User: The target is the FeS assembly SUF system protein from Bacteroidota.

Target sequence: MDENNPNQNTNTVSENYPVTEDRVIDAIRMVYDPELPVNVYDLGLIYEINITPPDEVHIVMTLTTPNCPSALTLPGEVETMVCSLPEVGKCTLEVTFDPPYTMDMMTDAAKLEMGLMY

Starting nanobody, numbered sequentially: QVQLVESGGGSVQAGGSLRLSCAASGSLPSNAAMGWFRQAPGKEREGVAALSRVLGRTYYADSVKGRFTVSLDNAKNTVYLQMNSLKPEDTALYYCAATSPPSVSWRGLESYAYWGQGTQVTVSA

Modelled complex:
């Protein structure tokens, strides 16, 4: 990106910095597990979103199982979706299996949709 | 249903210490975070410290780093906030809060579904 971007000066740490958690979460919700009717955010696969102002994002995520065929593609899809946001200048993604994923990590809405709670 | 009860507030001279406790009743999901917020008169509620139960990581506002420590007693479902080197600027009503899953952000008020009633901390100059 050109260092002469006229609309990007300096950012102080504030609630109005250019990249927001809500915006990043919305992007992640566009990525679906190929075998479940639940996006990866609501499935509980995102362990952490770290934003470093003004425009850096680091994501920590897991997978339902390391041996799933989607294990080769889902992290790349999440990273691509977040990095494609116009307000994000740098994004990185970390995959961990510690702790291992468990189904109770889903949002309540996802659990209800999948018949896992009443 | 989760209920949160804070205790340990009080008055202290600058440089003193207090330990806040927050006992949770009910079952929190394993990926729920617990945290502390505060609100001084005329100011907005702000995040102070939090503990991610998923990653086992702790988070602190810059204004309290090195002075405050959050910890968890899993056996008692109780989170603590140890406050050292207290300043008059730390005077506020302190709230315990817990997230509804998934718990990806420690600072966002909207992520916290369960709130305690608050405990007052007053630090005299």
């Amino acid at each position: 990106m050109d260092e002469n971007n006229p609309n990007q000066n300096t950012n102080t740490v504030s609630e109005n910095y250019p990249v927001t958690e809500d915006r990043v979460i919305d992007a992640i919700r566009m990525v679906y597990d190929p075998e479940l009717p639940v996006n990866v955010y609501d499935l509980g696969l995102i362990y952490e979103i770290n934003i470093t102002p003004p425009d850096e994002v680091h994501i920590v995520m897991t997978l339902t199982t390391p041996n799933c065929p989607s294990a080769l593609t889902l992290p790349g899809e999440v990273e691509t979706m977040v990095c494609s946001l116009p307000e994000v200048g740098k994004c990185t993604l970390e995959v961990t299996f510690d702790p291992p994923y468990t189904m109770d990590m889903m949002t309540d809405a996802a659990k209800l949709e999948m018949g896992l709670m009443y | 249903q989760v209920q949160l009860v804070e205790s340990g507030g009080g008055s202290v001279q600058a440089g003193g210490s207090l330990r806040l406790s927050c006992a949770a009743s009910g079952s929190l999901p394993s990926n729920a975070a617990m945290g502390w917020f505060r609100q001084a008169p005329g100011k907005e509620r702000e995040g102070v410290a939090a503990l991610s139960r998923v990653l086992g990581r702790t988070y602190y506002a810059d204004s309290v780093k090195g002075r405050f420590t959050v910890s968890l007693d899993n056996a008692k479902n109780t989170v603590y906030l140890q406050m050292n080197s207290l300043k008059p600027e730390d005077t506020a009503l302190y709230y315990c809060a817990a997230t509804s899953p998934p718990s990806v952000s420690w600072r966002g008020l909207e992520s916290y579904a369960y709130w305690g009633q608050g405990t007052q901390v007053t630090v005299s100059a």

Reply: Every structure and effect on binding here is computed, reflecting a model's judgment of the interface rather than a measurement.

User: What happens with the nanobody changes Leu55 to Trp and Arg57 to Tyr?

Reply: This mutant is predicted to bind worse. In the parent's CDR2, Leu55 rests against target Tyr47 and Glu48, and Arg57 forms a salt bridge with that glutamate. The mutant has no reliable pose, so lost charge and added bulk are only possible causes.

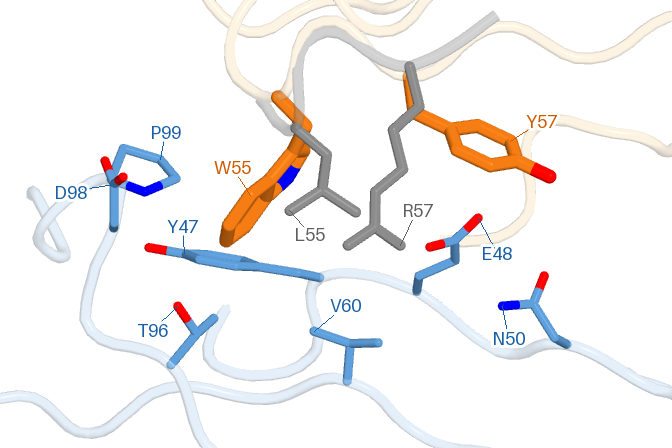
Leu55 to Trp and Arg57 to Tyr, overlaid on the parent's pose near target Tyr47 and Glu48, with old side chains gray, new ones orange and target residues blue. Each close-up shows one of several predicted models, with close polar atoms joined by dashes; the text counts only contacts that most of the models share.

User: And Tyr59 to Ile with Ser100 to Glu?

Reply: The pair is predicted to bind better and becomes the parent. Position 59 in CDR2 loses its hydrogen bond and packing with target Glu48, while Glu100 in CDR3 sits near the like-charged target Asp108. The pose shifts, but these contacts don't explain the gain.

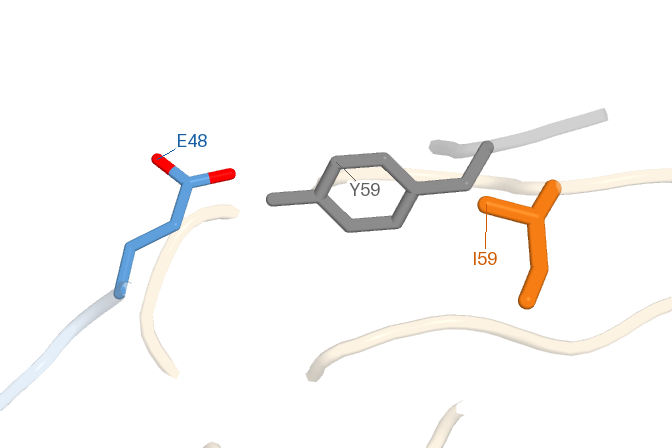
Tyr59 to Ile beside target Glu48.

User: What about Pro29 to Asn, Leu55 to Val and Ser105 to Tyr?

Reply: Predicted binding is far worse. The parent's Pro29 lies against target Asp104, its Leu55 meets target Tyr47 and Glu48, and its Ser105 grazes target Glu21 and Ile25. The mutant can't be placed confidently, and no single change can be blamed.

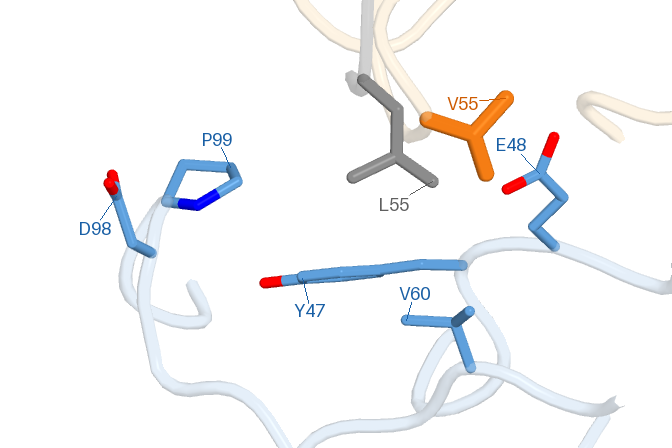
Leu55 to Val, overlaid near target Tyr47 and Glu48.

User: Asn31 to Val alone?

Reply: It is predicted to bind far worse. Asn31 in CDR1 sits against target Met105 and hydrogen-bonds to its backbone. Valine's side chain cannot make that bond, which may be why no dependable pose emerges.

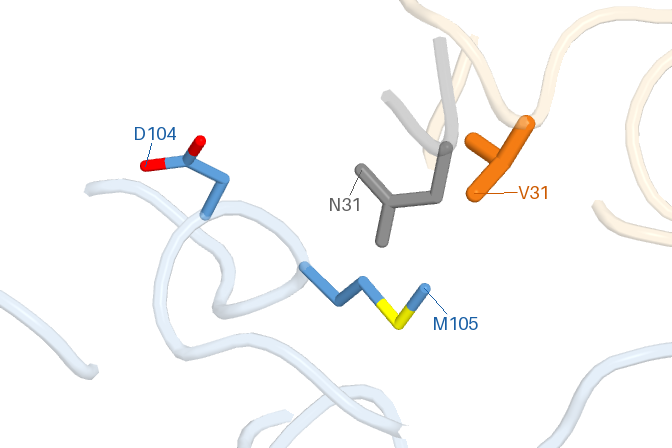
Asn31 to Val beside target Asp104 and Met105.

User: How do Leu55 to Phe, Val104 to Leu and Ser105 to Ala fare?

Reply: Together they are predicted to bind worse. The parent's Val104, in CDR3, nestles among target Tyr41, Ile46, Glu48 and Ile49. Larger side chains here and at nanobody position 55 might crowd the interface, but the mutant's placement is uncertain.

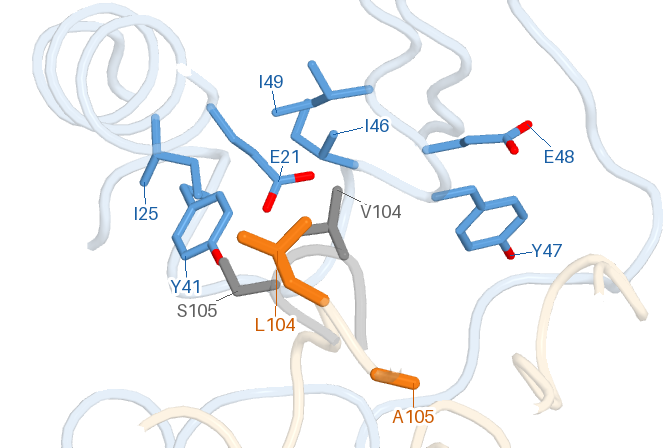
Val104 to Leu and Ser105 to Ala, overlaid near target Glu21, Tyr41 and Ile49.

User: What does Asn31 to Gly do?

Reply: That mutant is predicted to bind far worse, with no trustworthy pose. Glycine removes the side chain that meets target Met105. Since valine also does poorly, asparagine's shape and hydrogen-bonding amide probably matter in this parent.

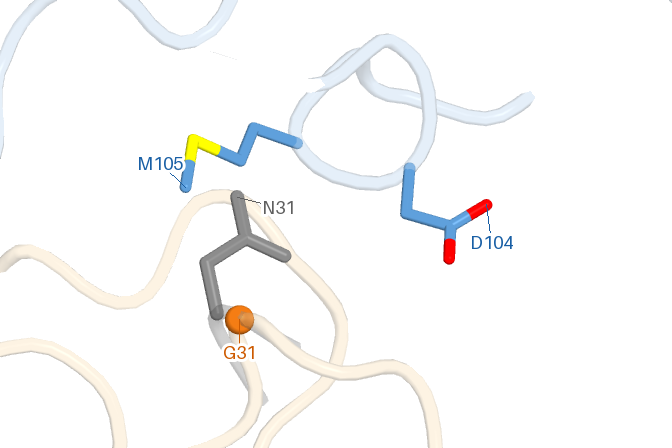
Asn31 to Gly beside target Asp104 and Met105.

User: Ser30 to Asn with Leu55 to Val?

Reply: Far worse binding is predicted. Ser30 in CDR1 hydrogen-bonds to target Asp104 through both backbone and side chain. Asparagine may fit poorly there, or the shorter Val55 may fall short of target Tyr47; without a credible pose, both are guesses.

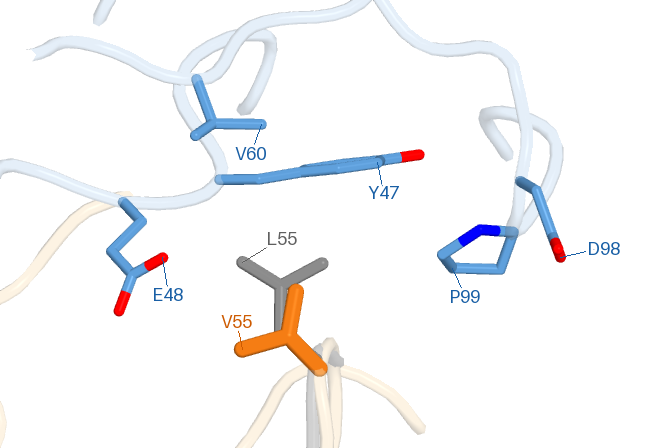
Leu55 to Val, overlaid near target Tyr47, Glu48 and Pro99.

User: And Pro29 to Glu?

Reply: It is predicted to bind far worse and has no settled pose. The proline touches target Asp104, so glutamate could bring charge repulsion, besides making CDR1 less rigid.

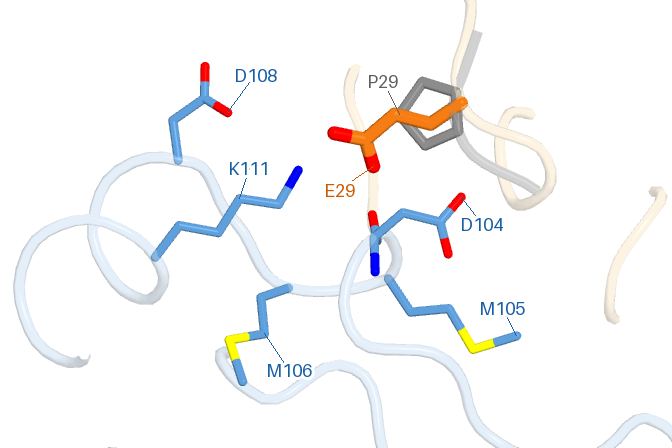
Pro29 to Glu, overlaid near target Asp104 and Asp108.

User: What about Leu55 to Arg?

Reply: This one is predicted to bind better and is carried forward. Arginine preserves the packing against target Tyr47 and Glu48, adding a salt bridge to Glu48 and a hydrogen bond to the backbone of target Asp98. Its long stem apparently substitutes for leucine while its positive tip suits the acidic surroundings.

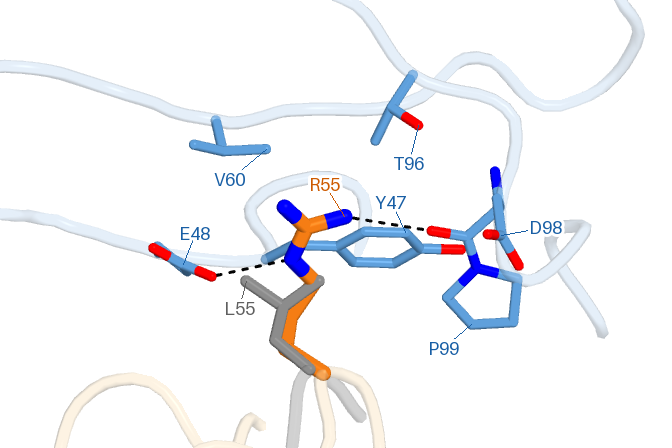
Leu55 to Arg among target Tyr47, Glu48 and Asp98.

User: Pro102 to Val with Ser105 to Arg?

Reply: The mutant is predicted to bind worse. Val102 retains proline's contacts with target Tyr41 and Thr107 and adds Gly44. Arg105 trades a hydrogen bond to target Glu21 for a salt bridge with Asp22 and packing against Ile25, but approaches target Arg29. That repulsion, or losing proline's rigidity, may outweigh the gains.

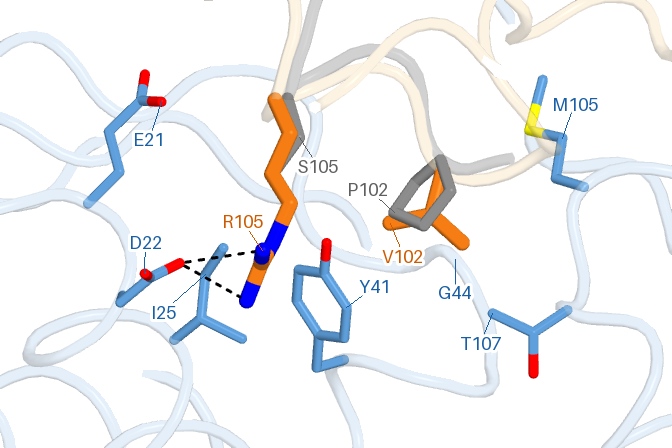
Pro102 to Val and Ser105 to Arg near target Asp22, Ile25 and Tyr41.

User: How about Val54 to Ile, Val104 to Ile and Ser105 to Asp?

Reply: Predicted binding is worse. Both isoleucines keep the valines' contacts, and Ile104 adds a hydrogen bond from its backbone to target Tyr41. Asp105 is the likeliest culprit, since it loses serine's hydrogen bond and puts negative charge beside target Glu21 and Asp22.

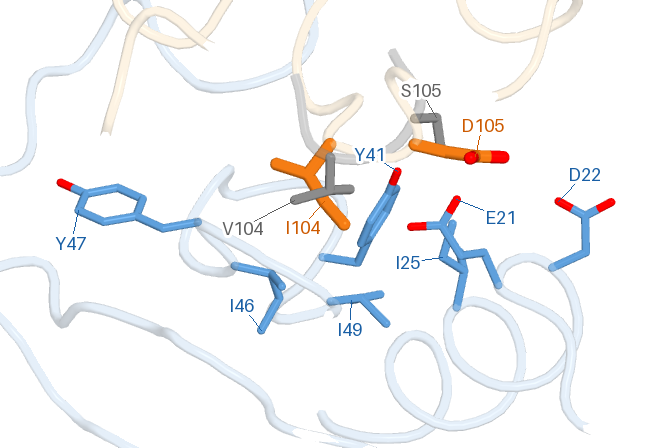
Val104 to Ile and Ser105 to Asp near target Glu21, Asp22 and Tyr41.

User: Ser30 to Ala with Arg55 to Tyr?

Reply: This pair is predicted to bind far worse, leaving no reliable pose. Alanine lacks the hydroxyl that bonds to target Asp104, and tyrosine lacks the charge that pairs with target Glu48. Either loss could contribute.

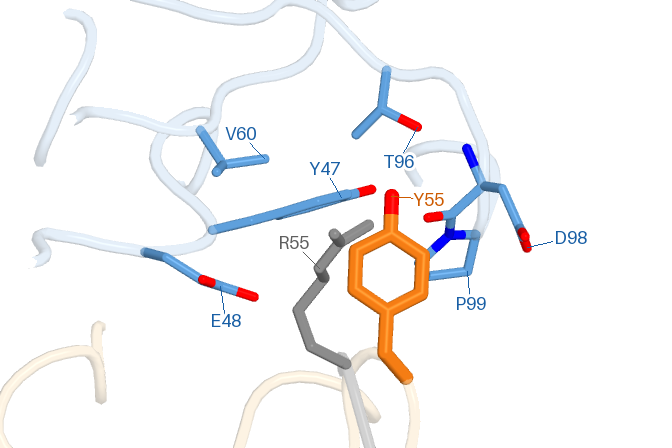
Arg55 to Tyr, overlaid near target Glu48 and Asp98.

User: What of Pro101 to Ala, Pro102 to Lys and Ser105 to Ala?

Reply: They are predicted to bind far worse. The parent's Pro101 only brushes target Met105 through Thr107, its Pro102 leans on target Tyr41 and Thr107, and its Ser105 bonds to target Glu21. Removing both prolines and the hydroxyl may loosen CDR3, though the mutant's pose is too uncertain to tell.

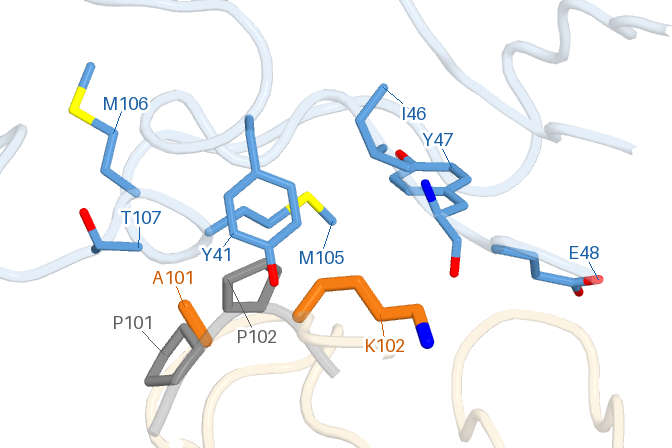
Pro102 to Lys and Pro101 to Ala near target Tyr41 and Thr107.

User: Ser103 to Val by itself?

Reply: It is predicted to bind worse. Ser103 has no consistent contact, whereas valine reaches target Glu21, Tyr41 and Ile49. The pose shifts, bringing nanobody Arg55 against target Val60 but pulling nanobody Val104 off target Tyr41 and Ile46. The new packing seems to come at its neighbor's expense.

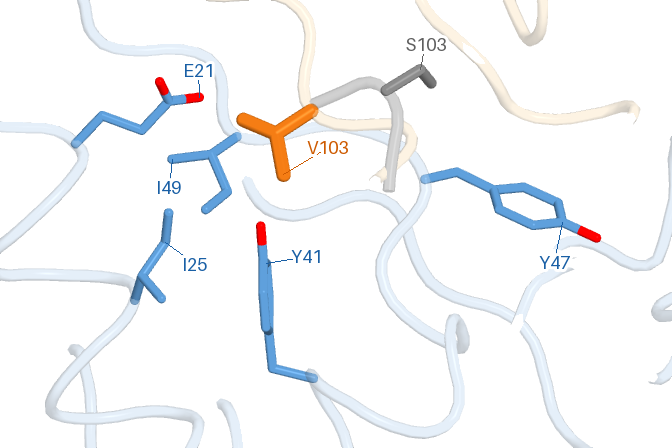
Ser103 to Val among target Glu21, Tyr41 and Ile49.

User: Val54 to Gln with Pro101 to His?

Reply: Much worse binding is predicted, with no convincing placement. Val54 in CDR2 lies against target Tyr47 and Pro99, a largely nonpolar patch that may disfavor glutamine. Histidine could also disturb CDR3.

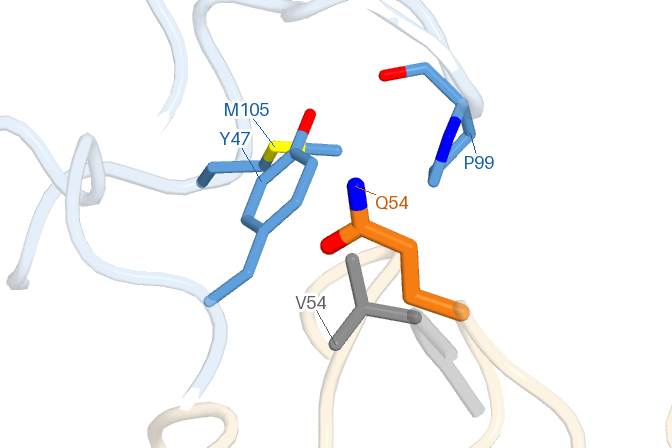
Val54 to Gln, overlaid near target Tyr47 and Pro99.

User: And Arg55 to Leu, Pro101 to Thr and Ser103 to Val?

Reply: This mutant is predicted to bind far better and becomes the parent. In a shifted pose, Val103 packs against target Tyr41 and Ile46 through Ile49, bonding backbone to backbone with Ile46. Nanobody Thr101 and Pro102 meet target Gly44, and nanobody Glu100 touches target Thr107 and bonds to the backbone of Asp108.

Leu55 keeps its packing but gives up arginine's polar contacts, and nanobody Ser30 and Asn31 lose their hydrogen bonds. Since Val103 alone is unfavorable, its effect appears to depend on its companions. Perhaps replacing Pro101 lets CDR3 settle along the target's strand.

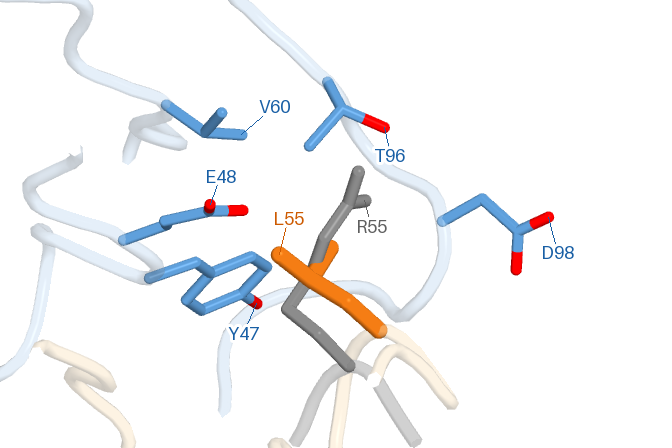
Arg55 to Leu beside target Tyr47, Glu48 and Asp98.

User: Which design is best overall?

Reply: That mutant, which is predicted to bind far better than the start, with a confidently modelled interface. It carries Tyr59 to Ile, Ser100 to Glu, Pro101 to Thr and Ser103 to Val.

Final sequence: QVQLVESGGGSVQAGGSLRLSCAASGSLPSNAAMGWFRQAPGKEREGVAALSRVLGRTIYADSVKGRFTVSLDNAKNTVYLQMNSLKPEDTALYYCAATETPVVSWRGLESYAYWGQGTQVTVSA

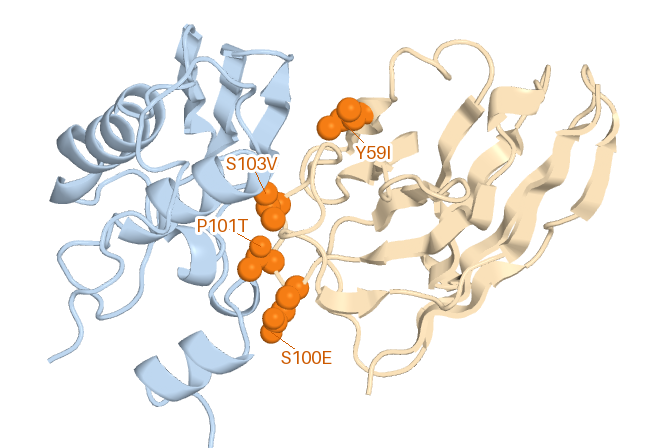
The final complex, with the target pale blue, the nanobody pale orange and side chains differing from the start as orange spheres.

User: What does this target want from a binder?

Reply: The predictions favor compact nonpolar side chains at nanobody positions 103 and 104, with backbone hydrogen bonds to target Ile46, Tyr47 and Ile49. Nanobody Thr101 and Pro102 cover target Gly44, while small, polar Ser105 and nanobody residues 109 to 111 bond to target Glu21. In CDR2, they favor nonpolar Val54, leucine or arginine at 55, and positive Arg57 facing target Glu48. In CDR1, they favor keeping Asn31 against target Met105.

They disfavor glutamate at nanobody position 29 and, judging only from combined changes, aromatics or valine at 55, charge at 105 and replacing Pro102. Val103 is favored only in combination, so neighboring loop changes are best judged together.